Interviewer: The target is the transcription antitermination protein NusB: MTDKSTSTHANPSKNRTPRHRAREFALQGLYQWLLNNEDATTVVNNIRGAHGFDKADAEHFTHLLYGAIKDCQALRDSFAPLVDRGVSELSPIEHGVLLIGAYELKNNLEIPYRVVINEAVELTKSFGGIDGHKYVNGVLDKLAGRIRPDEVDADKKR

The starting minibinder is: LEELKREREEAIAEALAYMARELEKAGGAESRERVLRHFAENYGFIQKVYELAYEDALEDERARRQ

Designer: All structures and outcomes here are computed predictions, untested by experiment.

Interviewer: Would R34L/F45L leave binding unaffected?

Designer: No, predicted binding drops, so the starting design remains the running best. Binder Arg34 forms a salt bridge with target Glu89, which leucine cannot make. Binder Phe45 lies against target Leu27, Gln28, Tyr31, Ile93 and Phe127, while the smaller Leu45 reaches only the aromatic residues. Either loss could be responsible.

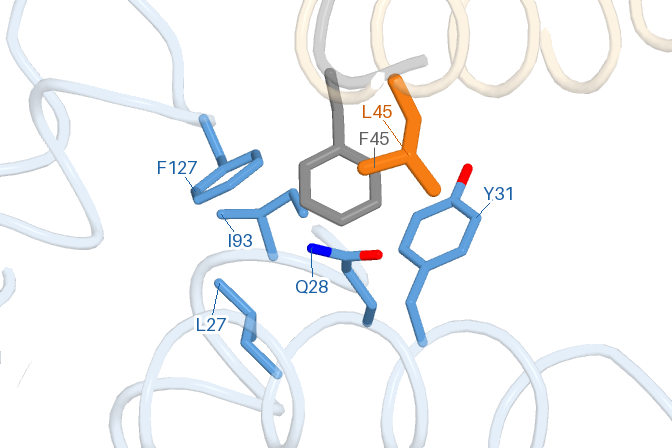
F45L is shown with the old side chain gray, the new one orange, and target Leu27, Gln28, Tyr31, Ile93 and Phe127 blue. Here and below, any dashes link polar atoms that lie close in one sampled model; the text goes by what most predictions agree on, which may be fewer bonds.

Interviewer: Does E41S/N42D show enhanced affinity over the running best?

Designer: No, modelled affinity is diminished. Binder Glu41 hydrogen-bonds to target Ser91, whereas the short Ser41 only grazes target Tyr31. Binder position 42 trades packing against that tyrosine for a hydrogen bond. The binder also shifts, separating its Phe45 from target Leu27, so the new bond apparently fails to cover the losses.

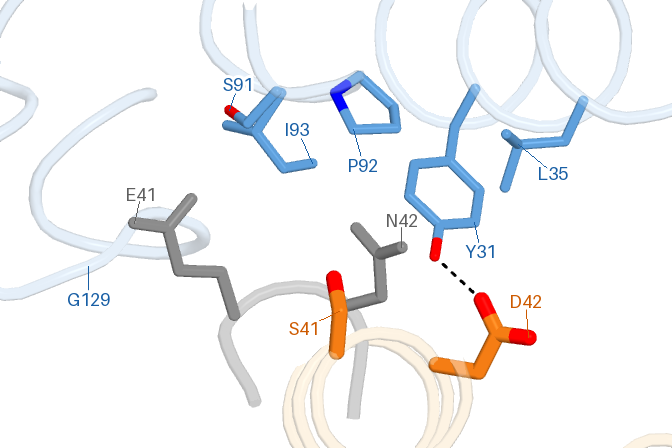
N42D and E41S are shown near target Tyr31, Ser91 and Ile93.

Interviewer: What's the binding outcome of F45M/A53W?

Designer: A large predicted reduction. Methionine removes the binder's Phe45 ring, and tryptophan adds bulk where binder Ala53 just brushes target His51. The variant cannot be placed reliably on the target, so there are no new contacts to interpret.

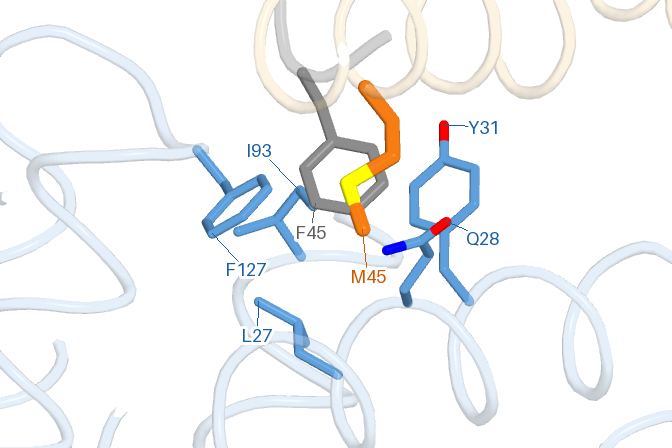
F45M is shown with target Leu27, Tyr31 and Phe127.

Interviewer: F45M/L58T would impair recognition of the target. True?

Designer: True, recognition is predicted to suffer. Binder Met45 keeps target Gln28, Tyr31 and Phe127 but loses Leu27 and Ile93, and the binder moves. Its position 58 has no stable target contact either way. I suspect a flexible chain fills this largely hydrophobic patch less well than a broad ring, though threonine could also weaken the helix.

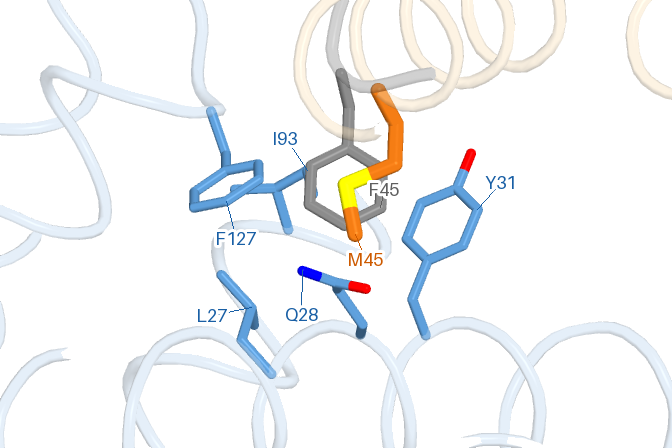
F45M is shown among target Leu27, Gln28, Tyr31, Ile93 and Phe127.

Interviewer: So if I introduce N42Y/A57S, does binding go down?

Designer: Yes, computed binding drops. Binder Asn42 rests against target Tyr31; tyrosine keeps that contact, adds a backbone hydrogen bond and reaches target Leu35. Binder Ser57 gains a hydrogen bond to target His51. However, the binder shifts and its His38 leaves target Ser91, so the additions may come at the cost of overall fit.

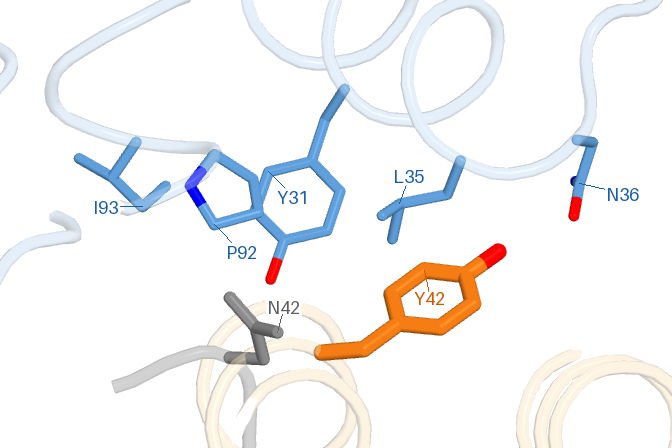
N42Y is shown with target Tyr31, Leu35 and Pro92.

Interviewer: Is it true that M19A/E59D would leave binding unaffected?

Designer: No, predicted binding rises, and both substitutions enter the running best. Binder position 19 has no stable target contact before or after, and shortening binder Glu59 removes a salt bridge to target Lys55. The contacts don't explain this gain.

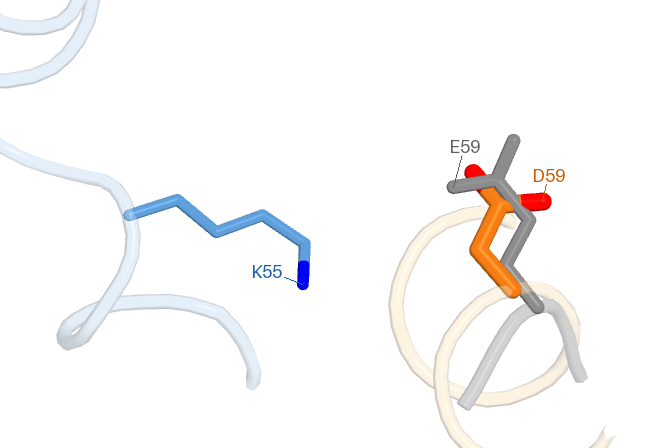
E59D is shown with target Lys55.

Interviewer: Does L4Q/E41D enhance affinity over that new running best?

Designer: No, predicted affinity is greatly diminished, and no reliable binding arrangement emerges. In the running best, binder Leu4 leans on target His51 and binder Glu41 bonds to target Ser91. Glutamine is more polar than leucine, and aspartate keeps the charge with less reach, so either contact could suffer.

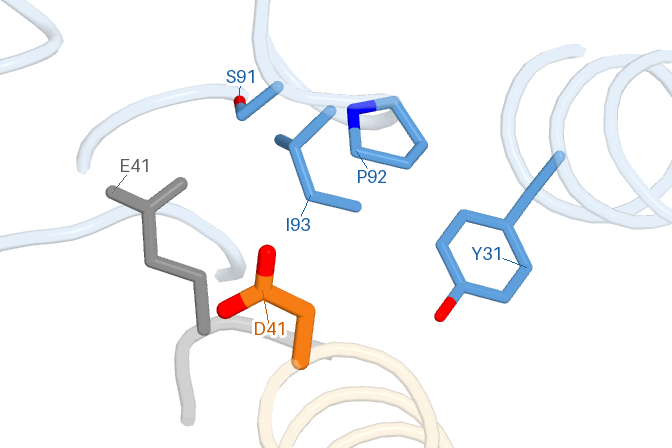
E41D is shown with target Tyr31, Ser91, Pro92 and Ile93.

Interviewer: What happens to binding with L4E/D56T?

Designer: A large computed reduction, with no dependable placement. Binder Asp56 forms salt bridges with target Arg16 and Arg21, which neutral threonine cannot replace. Glutamate meanwhile puts a charge where binder Leu4 offers target His51 a nonpolar surface. Both are plausible costs.

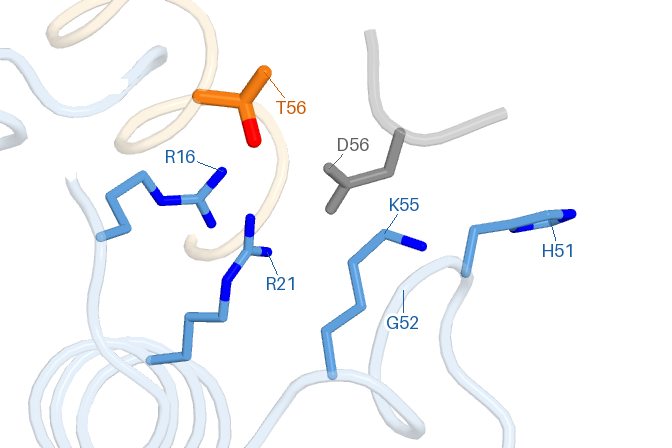
D56T is overlaid on the earlier design's pose, near target Arg16, Arg21 and Lys55.

Interviewer: Suppose I say E3K/Y18S impairs recognition. True?

Designer: True, and severely in the prediction. Serine lacks the ring that binder Tyr18 sets against target Leu35, and that contact disappears. Reversing the charge of binder Glu3 ends its faint touch on target His51, and binder Arg34 also stops resting on target Glu89. The lost packing may matter, but neither substitution is isolated.

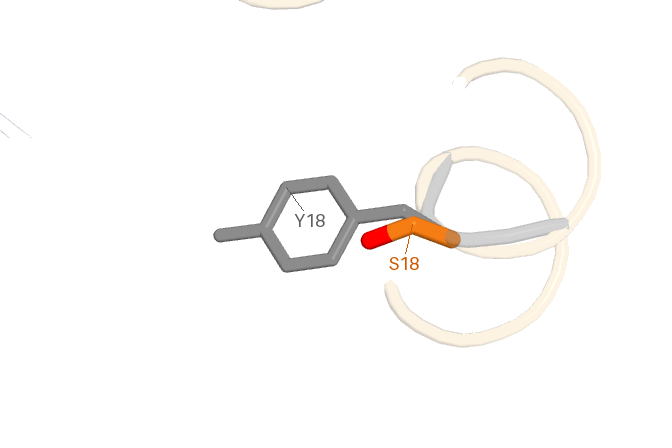
Y18S is shown with the old binder overlaid on the new pose and no target residue close enough to draw.

Interviewer: If I introduce Y18F/L52Q, does binding go down?

Designer: Yes, modelled binding drops sharply. Binder Phe18 still meets target Leu35, and binder Gln52 keeps leucine's contacts with target Arg16 and Phe127, even adding a hydrogen bond to the arginine. The contacts offer little explanation, although burying a polar amide beside an aromatic ring may be costly.

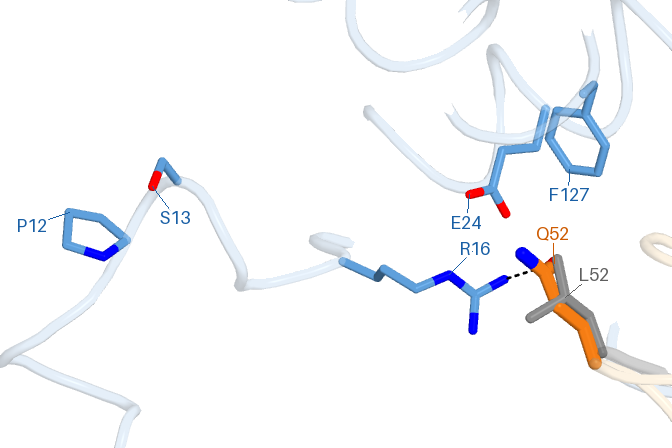
L52Q is shown with target Arg16, Glu24 and Phe127.

Interviewer: Would E10Q/A19F leave binding as it is?

Designer: No, it is predicted to fall steeply. Neither binder position holds a lasting target contact before or after, so the cause is unclear. Alanine at 19 accompanies a gain over methionine and phenylalanine accompanies a loss, hinting that a small residue suits the binder's fold there, but each comparison includes another substitution.

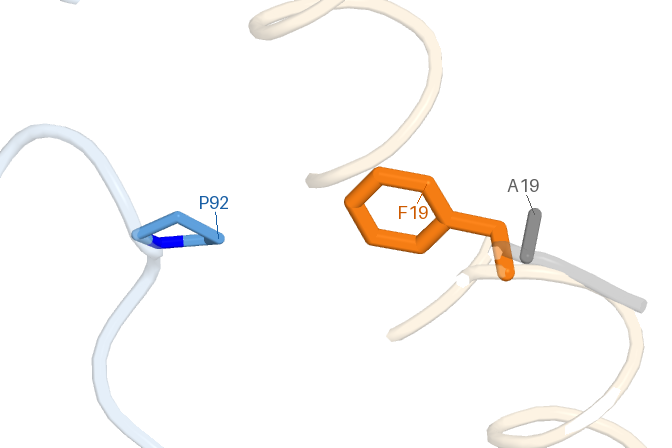
A19F is shown with target Pro92.

Interviewer: Does the E3K/A53W variant show enhanced affinity?

Designer: No, computed affinity is much diminished. Binder Glu3 and Ala53 both skim target His51. Lys3 loses that touch, while Trp53 settles against target Phe25. Each substitution also appears in an earlier large loss, so both are suspect, and the added aromatic contact does not rescue the pair.

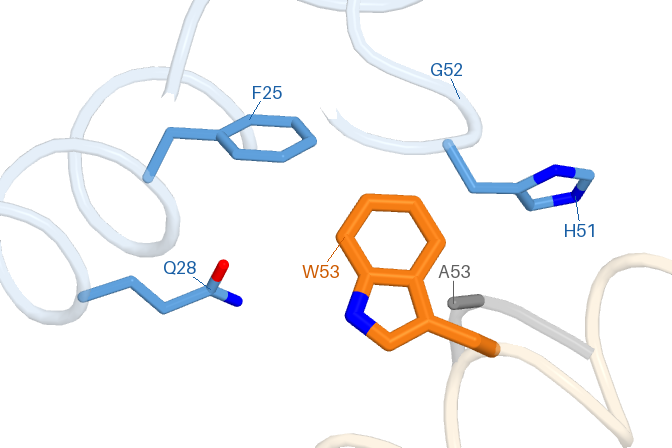
A53W is shown with target Phe25, Gln28, His51 and Gly52.

Interviewer: What's the binding outcome of K48F/D60Y?

Designer: A large predicted reduction, leaving the binder's placement uncertain. Binder Lys48 lies against target Phe127, probably through its hydrocarbon stem, and binder Asp60 pairs with target Lys55. Tyrosine cannot supply that salt bridge, and a rigid ring may fit poorly where lysine can bend.

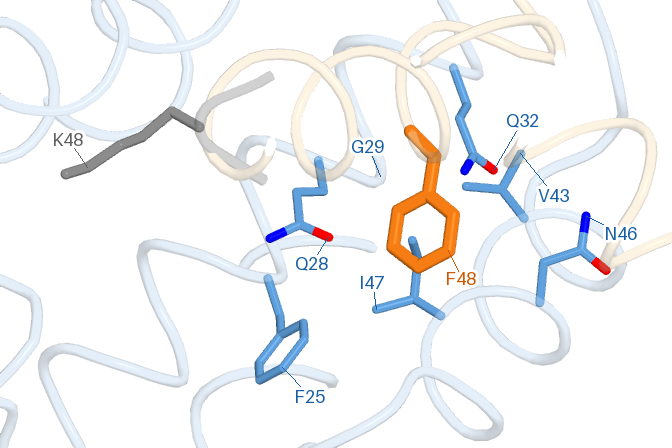
K48F is overlaid on the earlier design's pose, with target Phe25, Gln28, Gln32 and Ile47.

Interviewer: E41N/N42D would impair recognition. True?

Designer: True, modelled recognition is badly impaired. Binder position 41 exchanges its bond to target Ser91 for a backbone hydrogen bond with target Tyr31, which binder Asp42 now scarcely reaches. The binder shifts, and its Tyr18, Arg34 and His38 lose packing contacts. Serine, aspartate and asparagine at 41 all appear in losing pairs, suggesting that glutamate's length matters.

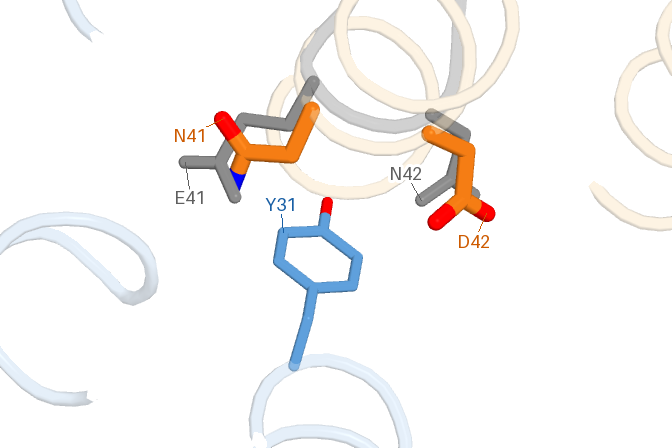
E41N and N42D are shown by target Tyr31, with the old binder overlaid on the new pose.

Interviewer: So with Y18E/K48E, does binding go down?

Designer: Yes, it is expected to drop a long way. Binder Glu18 loses the tyrosine's contact with target Leu35, while binder Glu48 keeps target Phe127 and adds Ser126. The binder moves, drawing its Phe45 away from target Leu27. Losing the ring or adding negative charge could each disturb the fit.

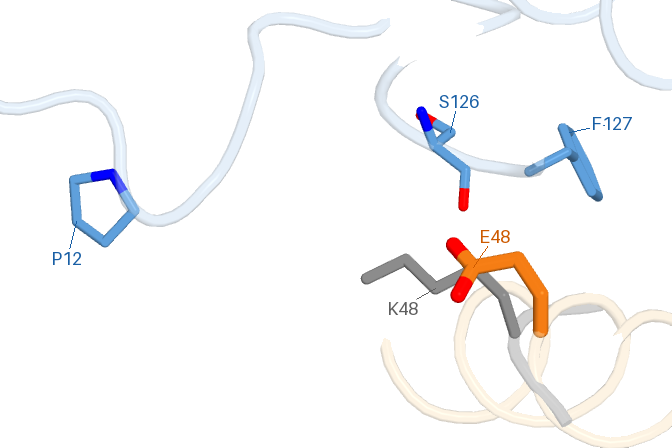
K48E is shown with target Pro12, Ser126 and Phe127.

Interviewer: Is binding unaffected by E14Q/A40E?

Designer: No, predicted binding rises, and both substitutions join the running best. Binder Glu14 grazes target Asn36, and Gln14 lightly touches target Leu35 as well. Binder position 40 has no stable target contact in either form. Elsewhere, binder Arg34 regains its salt bridge to target Glu89, and binder Glu41 gains packing against target Ile93 and Gly128. The benefit may be indirect, and I can't assign it to either substitution.

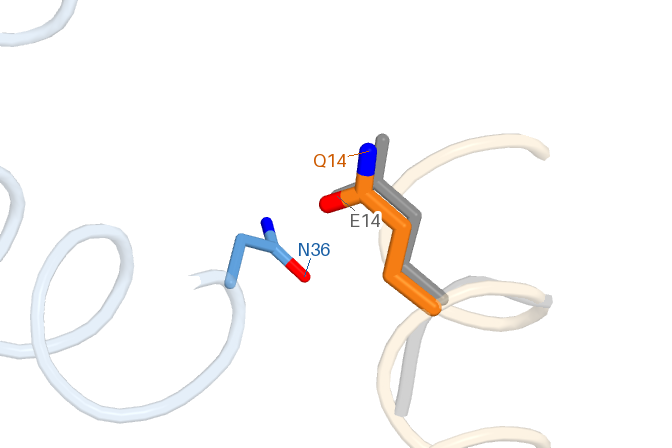
E14Q is shown with target Asn36.

Interviewer: Does N42E/D59E show enhanced affinity over this running best?

Designer: No, modelled affinity is greatly diminished. Binder Glu42 keeps asparagine's contacts with target Tyr31 and Pro92 and adds a hydrogen bond to the tyrosine, while binder Glu59 only brushes target Lys55. But binder Arg21 loses its bond to the backbone of target Leu35, and binder Glu41 leaves target Gly128. A longer, charged residue at 42 may unsettle its surroundings.

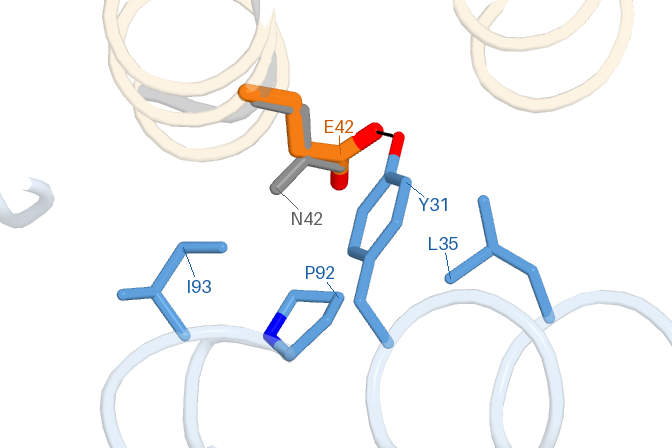
N42E is shown with target Tyr31, Leu35, Pro92 and Ile93.

Interviewer: What does N42F/V49F do to binding?

Designer: The prediction is a large reduction. Binder Phe42 adds contact with target Leu35, and binder Phe49 extends beyond valine's partners, target Gln28 and Phe127, to Glu24 and Phe25. Yet binder His38 loses target Ser91, and binder Glu41 loses target Ile93 and Gly128. The larger rings may prop that part of the helix away.

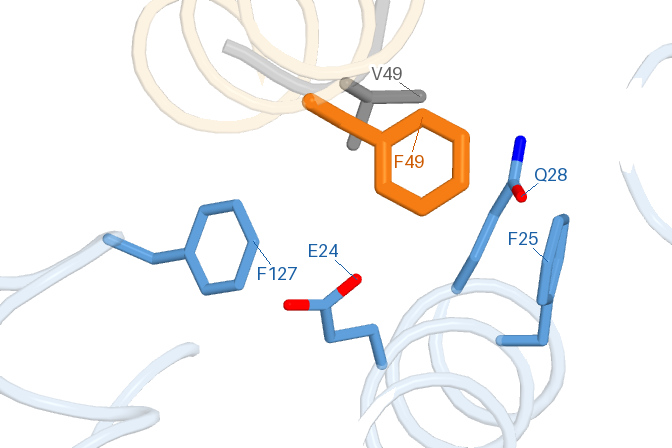
V49F is shown with target Glu24, Phe25, Gln28 and Phe127.

Interviewer: Which design is best overall?

Designer: The one carrying E14Q/M19A/A40E/E59D, with a confidently modelled interface and far better predicted binding than the start. Its sequence is: LEELKREREEAIAQALAYAARELEKAGGAESRERVLRHFEENYGFIQKVYELAYEDALDDERARRQ

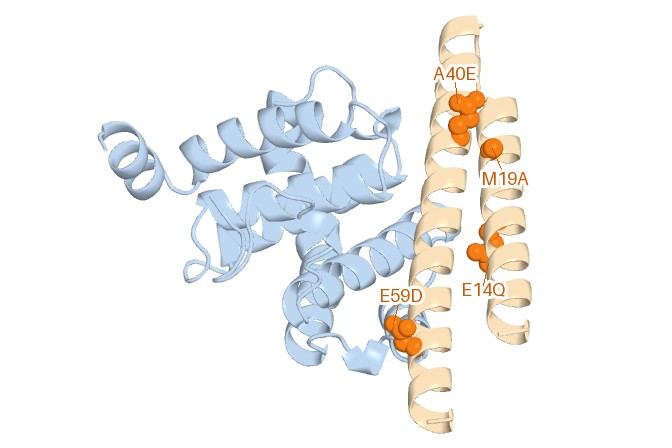
The final complex is shown with the target pale blue, the binder pale orange and the side chains that differ from the start as orange spheres.

Interviewer: What does this target want from a binder?

Designer: The predictions favor a nonpolar core on the binder's second helix. Aromatic Phe45 spans target Leu27, Gln28, Tyr31, Ile93 and Phe127, while binder Lys48, compact Val49 and Leu52 gather around that same Phe127.

On one side, they favor polar residues with suitable reach: binder Arg34 for target Glu89, binder His38 and Glu41 for target Ser91, and a small, neutral binder Asn42 for target Tyr31 and Pro92. On the other, acidic binder Asp56 and Asp60 pair with target Arg21 and Lys55. From the first helix, binder Leu4 gives target His51 a nonpolar partner, and binder Tyr18 and Arg21 hold target Leu35 through ring packing and a backbone hydrogen bond.

They disfavor shortening binder position 41, replacing the ring at 45, removing the acids at 56 and 60, or adding bulk at 19, 42, 49 or 53, even when it creates contacts. Because the substitutions come in pairs, these preferences are inferences. Both predicted gains come from changes at the rim of the interface or outside it, with the core residues left intact.